# Antibody substitutions against an Enterococcus gallinarum NUDIX domain-containing protein

Target, NUDIX domain-containing protein from Enterococcus gallinarum: MDEKLYFSYVVIITKYKGKYLFVKHKDRETFEIPGGKIDPGETAYEAAKRELFEETGALLFSVQKIFYYEVSTSSKTDYGIVFVSDITKKGMS

Starting Fv, with heavy (HC) and light (LC) chains each numbered sequentially: VH: EVQLVESGGGLVQPGGSLRLSCAASGFDILVRYVHWVRQAPGKGLEWVARILPYLGTINYADSVKGRFTISADTSKNTAYLQMNSLRAEDTAVYYCARYSDSPYNTAIAYWGQGTLVTVSS VL: DIQMTQSPSSLSASVGDRVTITCRASQDIRYRLAWYQQKPGKAPKLLIYSDNTLQSGVPSRFSGSGSGTDFTLTISSLQPEDFATYYCQQEVGVPLTFGQGTKVEIK

In silico complex, binder last:
Amino acid sequence: MDEKLYFSYVVIITKYKGKYLFVKHKDRETFEIPGGKIDPGETAYEAAKRELFEETGALLFSVQKIFYYEVSTSSKTDYGIVFVSDITKKGMS
Amino acid sequence: EVQLVESGGGLVQPGGSLRLSCAASGFDILVRYVHWVRQAPGKGLEWVARILPYLGTINYADSVKGRFTISADTSKNTAYLQMNSLRAEDTAVYYCARYSDSPYNTAIAYWGQGTLVTVSS
Amino acid sequence: DIQMTQSPSSLSASVGDRVTITCRASQDIRYRLAWYQQKPGKAPKLLIYSDNTLQSGVPSRFSGSGSGTDFTLTISSLQPEDFATYYCQQEVGVPLTFGQGTKVEIK
Repeated sequence: MDEKLYFSYVVIITKYKGKYLFVKHKDRETFEIPGGKIDPGETAYEAAKRELFEETGALLFSVQKIFYYEVSTSSKTDYGIVFVSDITKKGMS
Repeated sequence: EVQLVESGGGLVQPGGSLRLSCAASGFDILVRYVHWVRQAPGKGLEWVARILPYLGTINYADSVKGRFTISADTSKNTAYLQMNSLRAEDTAVYYCARYSDSPYNTAIAYWGQGTLVTVSS
Repeated sequence: DIQMTQSPSSLSASVGDRVTITCRASQDIRYRLAWYQQKPGKAPKLLIYSDNTLQSGVPSRFSGSGSGTDFTLTISSLQPEDFATYYCQQEVGVPLTFGQGTKVEIK
């Protein structure tokens, strides 16, 4: 399986000062775990770092891949990579 | 509202240099890929380069590697394309562009108006 | 690099016609394909992403289909404002690559 082709998403279970972070995207009504789609030519780690900073403002943090998941709809099957992150320093998001 | 405004195009001789600017508003370029895409007169679209300042990620098309440099000044919210050793085939309208706001859309949704670069002897 | 080949290069059609444009990728890109419309003197406009997901504000007469290497843009009933050039683009890798374009002209 071509990991770059078949893996579409990253999500980052994120802690800061002992609390889990959730974000609200402009075009959605719910708070969600930080994450998004892997952009063309990115590694999963690059996407995770970009999404984490973009959504939380994280400046200094750890990122570790922990498992994969599958998302299937009636017409498409996608795969995601779950990371955990501990943020030690952040700025404005 | 997201806006991208290119400037700096003009007429230049082969072997010359030119710097294009992409002034962004409505978002922070620190956290978004900014792309340059060009279109020669009567021709199709050709991706040129991209930058993500936060991670320091930069990529170039093979046709411009070693001659063009993409950069960003996040304090001015502006990206730049420094074009050196220009050739006739670099003649094009140059667009700066950005992906959609949606984390689930990896297509380019925001385009500037373009700036024309003409390389002619 | 992933090469994108569009067919046809141009076509002539009348208002009300069903128009079909094809795009072929040089390797499997699953559903990761976008379509753009461009009118003379204007920047491209995103129509469809992820093969068949319509961009907000795009009329429902536009649709996308296909997977893997073969993709189709369909305009179910061509309108006067649809005379333009259409480009496909793969959403998988760098360099980003576009098809060479399909010009849709009035008959």

All structures and outcomes here were computed, and none was tested experimentally.

## 1. HC T106E

HC T106E in CDR-H3 was a large predicted loss and was dropped. The threonine had rested against target K37 and D39, whereas the glutamate could not be placed reliably. A longer, acidic side chain may be unwelcome so close to D39, even with a lysine nearby.

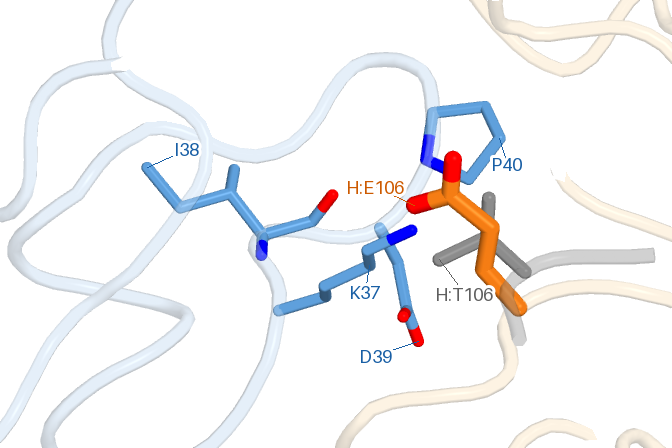
HC T106E beside target K37, I38, D39 and P40, with the old side chain in gray, the new one in orange and target residues in blue. Only one of the repeated predictions is pictured each time, with dashes for its possible hydrogen bonds; a bond that most other predictions lack is treated as absent in the text.

## 2. HC Y33R

With HC Y33R in CDR-H1, the modelled interface improved, and this mutant became the parent sequence. The tyrosine had lain against target D39, E42 and R50, hydrogen bonding to E42. Arginine formed salt bridges with both D39 and E42. Engaging this acidic loop probably outweighed the cost of sitting near the positive charge of target R50.

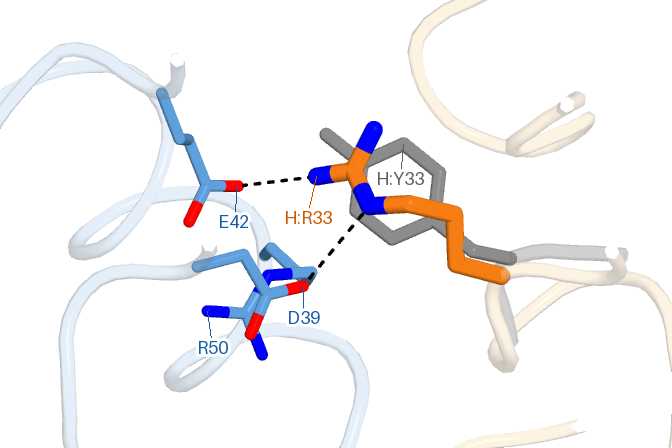
HC Y33R with target D39, E42 and R50.

## 3. HC R32K/LC V92T

HC R32K/LC V92T was predicted to be harmless but brought no gain, so neither substitution was kept. In CDR-H1, lysine preserved the arginine's salt bridge to target E54. In CDR-L3, threonine only grazed target P40, and the backbone hydrogen bond from LC V92 to target G41 disappeared.

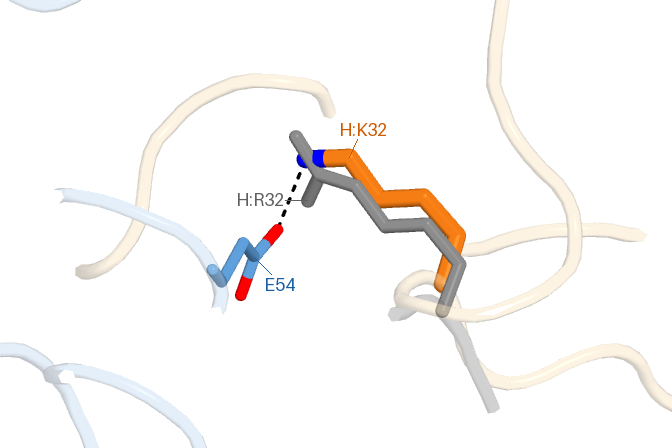
HC R32K with target E54.

## 4. HC V31S/L52N

The HC V31S/L52N mutant was predicted to bind more tightly and became the parent sequence. In CDR-H1, valine had packed against F53 and E54 of the target helix, and in CDR-H2, leucine had leaned on target R50. Both polar replacements made only light contact.

Meanwhile, HC R33 settled against target R50 and traded its salt bridge with target E42 for one with E54, which HC R32 released. The substitutions may have made room for this rearrangement, but neither can be credited alone.

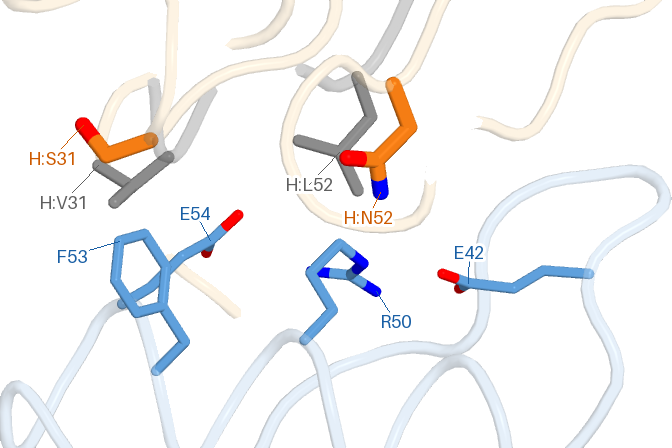
HC V31S/L52N with target E42, R50, F53 and E54.

## 5. HC S102D

HC S102D in CDR-H3 left the predicted binding about the same and was not kept. Serine had brushed target D27, and aspartate instead brushed target R28. No salt bridge formed, which suggests that the position was too peripheral for the charge to matter.

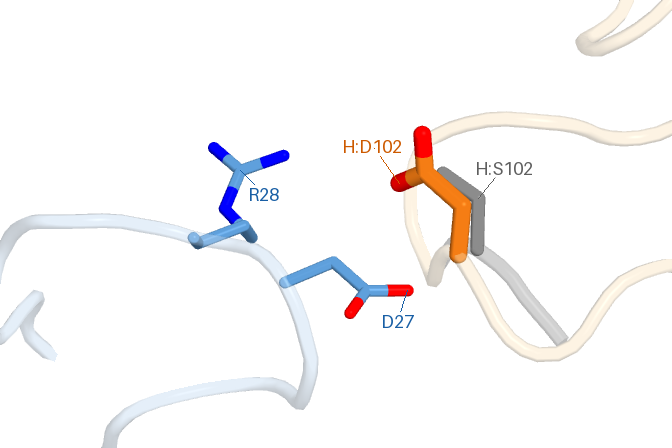
HC S102D with target D27 and R28.

## 6. HC N52F

HC N52F made the design far less likely to bind, by the model, and asparagine stayed. Where asparagine had only skimmed target E42 and R50, phenylalanine packed against R50, and HC Y54 lost its own contact with that arginine. The ring may have crowded its neighbors, although the contacts do not fully explain so large a loss.

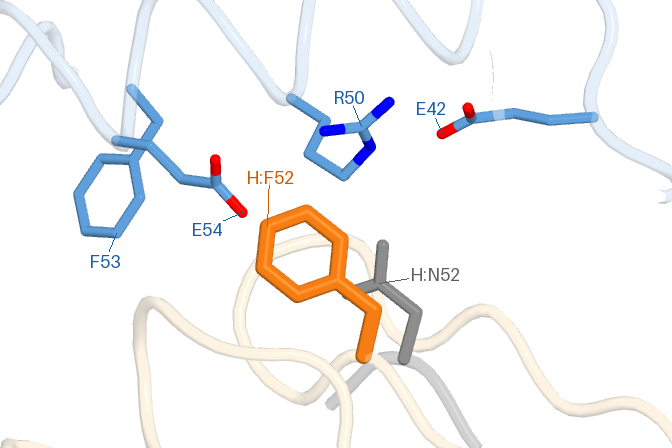
HC N52F with target E42, R50, F53 and E54.

## 7. HC R33N

HC R33N was predicted to be neutral, and the parent sequence kept its arginine. Salt bridges to target D39 and E54 gave way to hydrogen bonds with D39 and E42, and the like-charge pairing with target R50 vanished. Elsewhere, HC S31 gained a hydrogen bond to target E54, while HC R50 and P103 lost theirs to the target backbone.

A positive charge thus seemed optional here. Arginine and asparagine shared a polar interaction with target D39, which the original tyrosine had lacked.

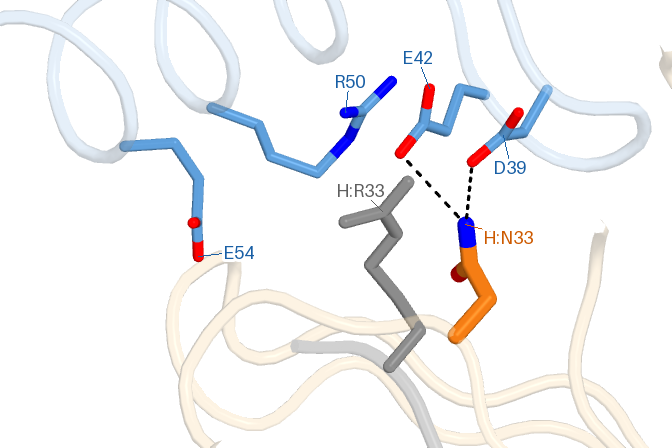
HC R33N with target D39, E42, R50 and E54.

## 8. LC D51E

LC D51E in CDR-L2 gave neither a predicted gain nor a loss and was set aside. Aspartate had made no consistent contact, while the longer glutamate reached target K76 to form a salt bridge. Ion pairs with loop lysines often add little, perhaps because both partners give up water and mobility.

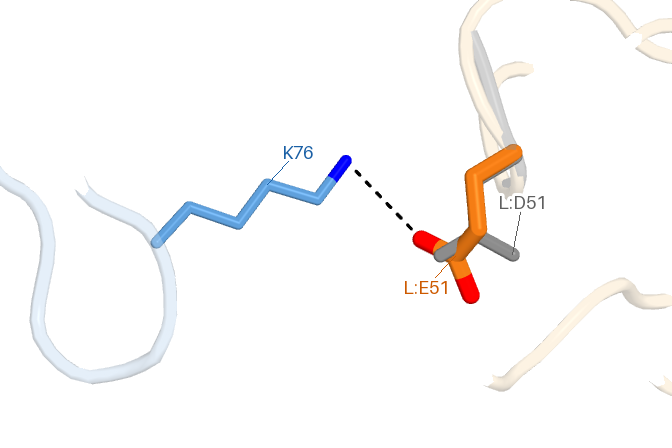
LC D51E with target K76.

## 9. HC Y54F

HC Y54F in CDR-H2 was predicted to be harmless, with no advantage that would carry it forward. Tyrosine had packed against target R50 and F53, and phenylalanine kept F53 while exchanging R50 for F61. The hydroxyl therefore appeared dispensable.

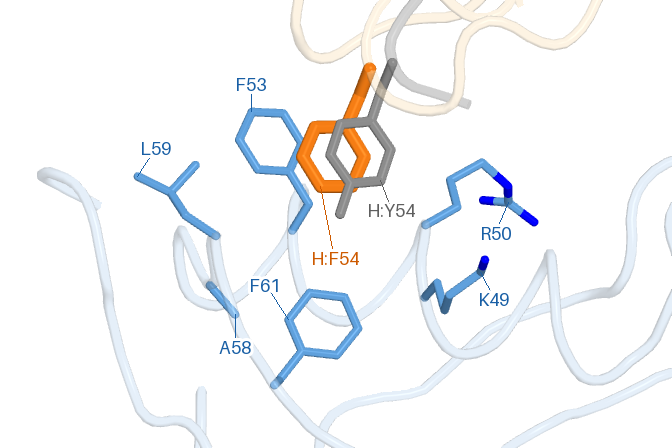
HC Y54F with target K49, R50, F53, A58, L59 and F61.

## 10. HC Y54L

The modelled interface deteriorated with HC Y54L, so tyrosine remained. Leucine still touched target F53 but reached neither R50, as tyrosine had, nor F61, as phenylalanine had. Together, the variants suggested that this site needs the reach and flat face of an aromatic ring, beyond simple hydrophobicity.

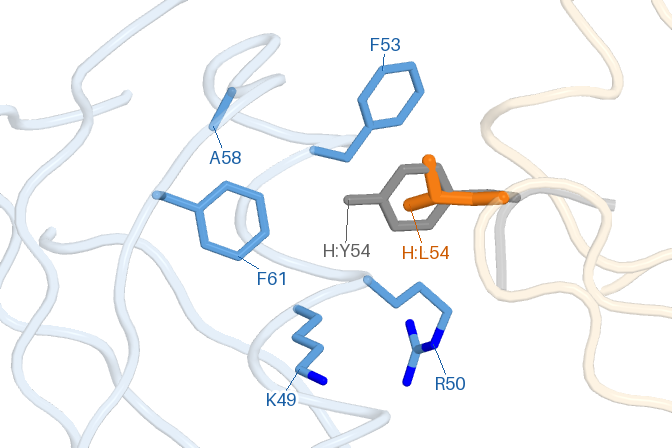
HC Y54L with target K49, R50, F53, A58 and F61.

## 11. LC G93W

LC G93W in CDR-L3 made no real difference to predicted binding and was not retained. Glycine had sat at the fringe of target P40 and G41, and even tryptophan only glanced off P40. The added bulk apparently found no surface to bury itself against.

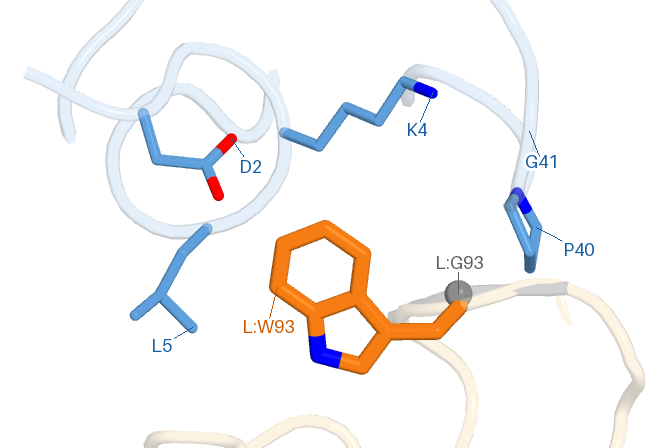
LC G93W with target D2, K4, L5, P40 and G41.

## 12. HC T57Q/Y104N

HC T57Q/Y104N was predicted to bind more weakly, and both substitutions were discarded. In CDR-H2, glutamine turned the threonine's faint contact with target E46 into packing and a hydrogen bond. In CDR-H3, tyrosine had covered target Y9, G35 and G36. Asparagine kept Y9 and hydrogen bonded to target R28 and, through its backbone, to K37, but it left the glycines.

Glycines expose a flat stretch of strand that suits a ring, so losing that cover is a plausible cause. Neither substitution was tried alone, however.

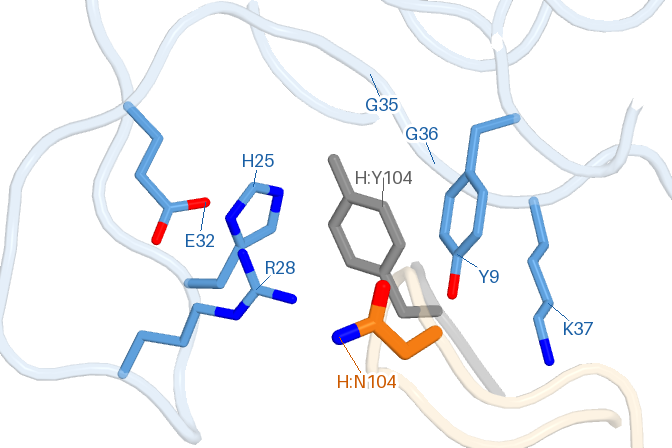
HC Y104N with target Y9, H25, R28, E32, G35, G36 and K37.

## 13. LC Y31W

The LC Y31W mutant was about as likely to bind as the parent sequence, by the model, and was not adopted. In CDR-L1, tyrosine had rested on target K76, and tryptophan spread further onto T77 and D78. LC R30 lost a hydrogen bond to the backbone of target L5, which may have offset the broader contact.

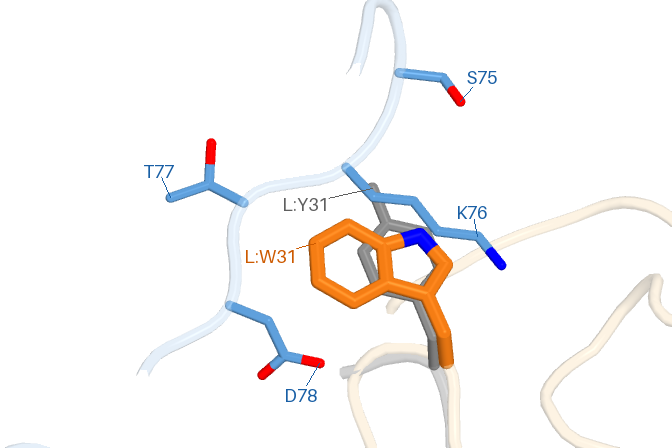
LC Y31W with target S75, K76, T77 and D78.

## 14. LC V92M

LC V92M was a predicted gain and was carried into the parent sequence. Valine by then lay only loosely against target P40 and G41, whereas methionine packed against target Y6. Its long, flexible, sulfur-containing side chain probably reached a ring that the short, branched valine and threonine could not. Nearby, LC R30 exchanged hydrogen bonds to target L5 and S8 for one to the T77 backbone.

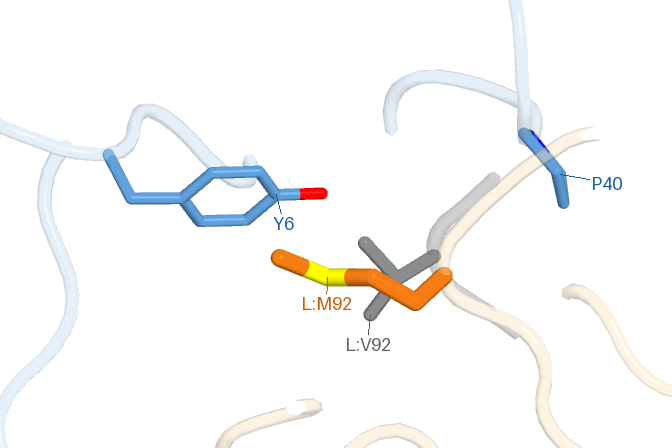
LC V92M with target Y6 and P40.

## 15. HC R50A

HC R50A in CDR-H2 was predicted to be harmful and was rejected. The arginine had hydrogen bonded to the backbone of target P40, while alanine made no lasting contact. HC R33 also lost its packing with target R50 and its salt bridge to target E54, so the long side chain may have both gripped the target loop and positioned its neighbor.

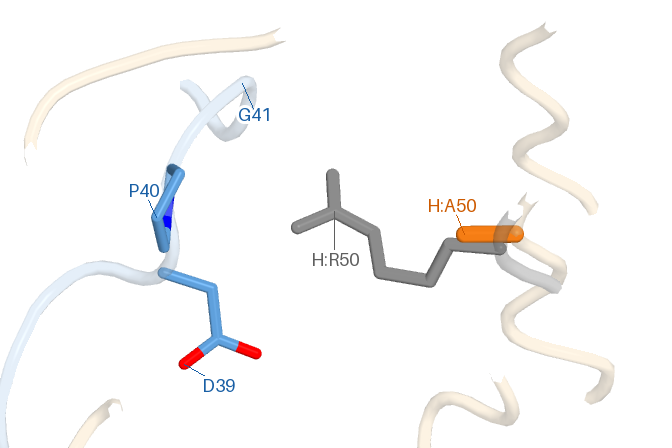
HC R50A with target D39, P40 and G41.

## What the predictions favor against this target

The best design came from mutant 14 and carried HC V31S/Y33R/L52N and LC V92M. It was a large predicted gain over the start, with moderate confidence in the modelled interface.

Final sequence: VH: EVQLVESGGGLVQPGGSLRLSCAASGFDILSRRVHWVRQAPGKGLEWVARINPYLGTINYADSVKGRFTISADTSKNTAYLQMNSLRAEDTAVYYCARYSDSPYNTAIAYWGQGTLVTVSS VL: DIQMTQSPSSLSASVGDRVTITCRASQDIRYRLAWYQQKPGKAPKLLIYSDNTLQSGVPSRFSGSGSGTDFTLTISSLQPEDFATYYCQQEMGVPLTFGQGTKVEIK

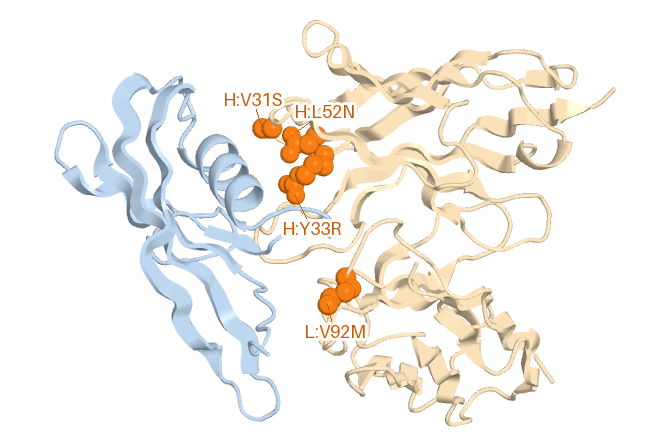
The whole final complex, with the target in pale blue, the binder in pale orange and side chains that differ from the start as orange spheres.

Around the target's D39–E42 loop, the predictions favor arginine or asparagine at HC 33 as a polar partner for D39, and arginine at HC 50 to reach the P40 backbone. They favor an aromatic ring at HC 54 against target F53, and methionine at LC 92 against target Y6. Small polar residues suited HC 31 and 52, with the gain seen only as a pair. Tyrosine at HC 104, over target Y9, G35 and G36, also looks worth keeping, though that evidence came from a double mutant.

The modelled results argue most strongly against glutamate at HC 106 and phenylalanine at HC 52, followed by leucine at HC 54 and alanine at HC 50. Changes to charge or size at HC 102 and at LC 31, 51 and 93 were tolerated but brought no predicted gain.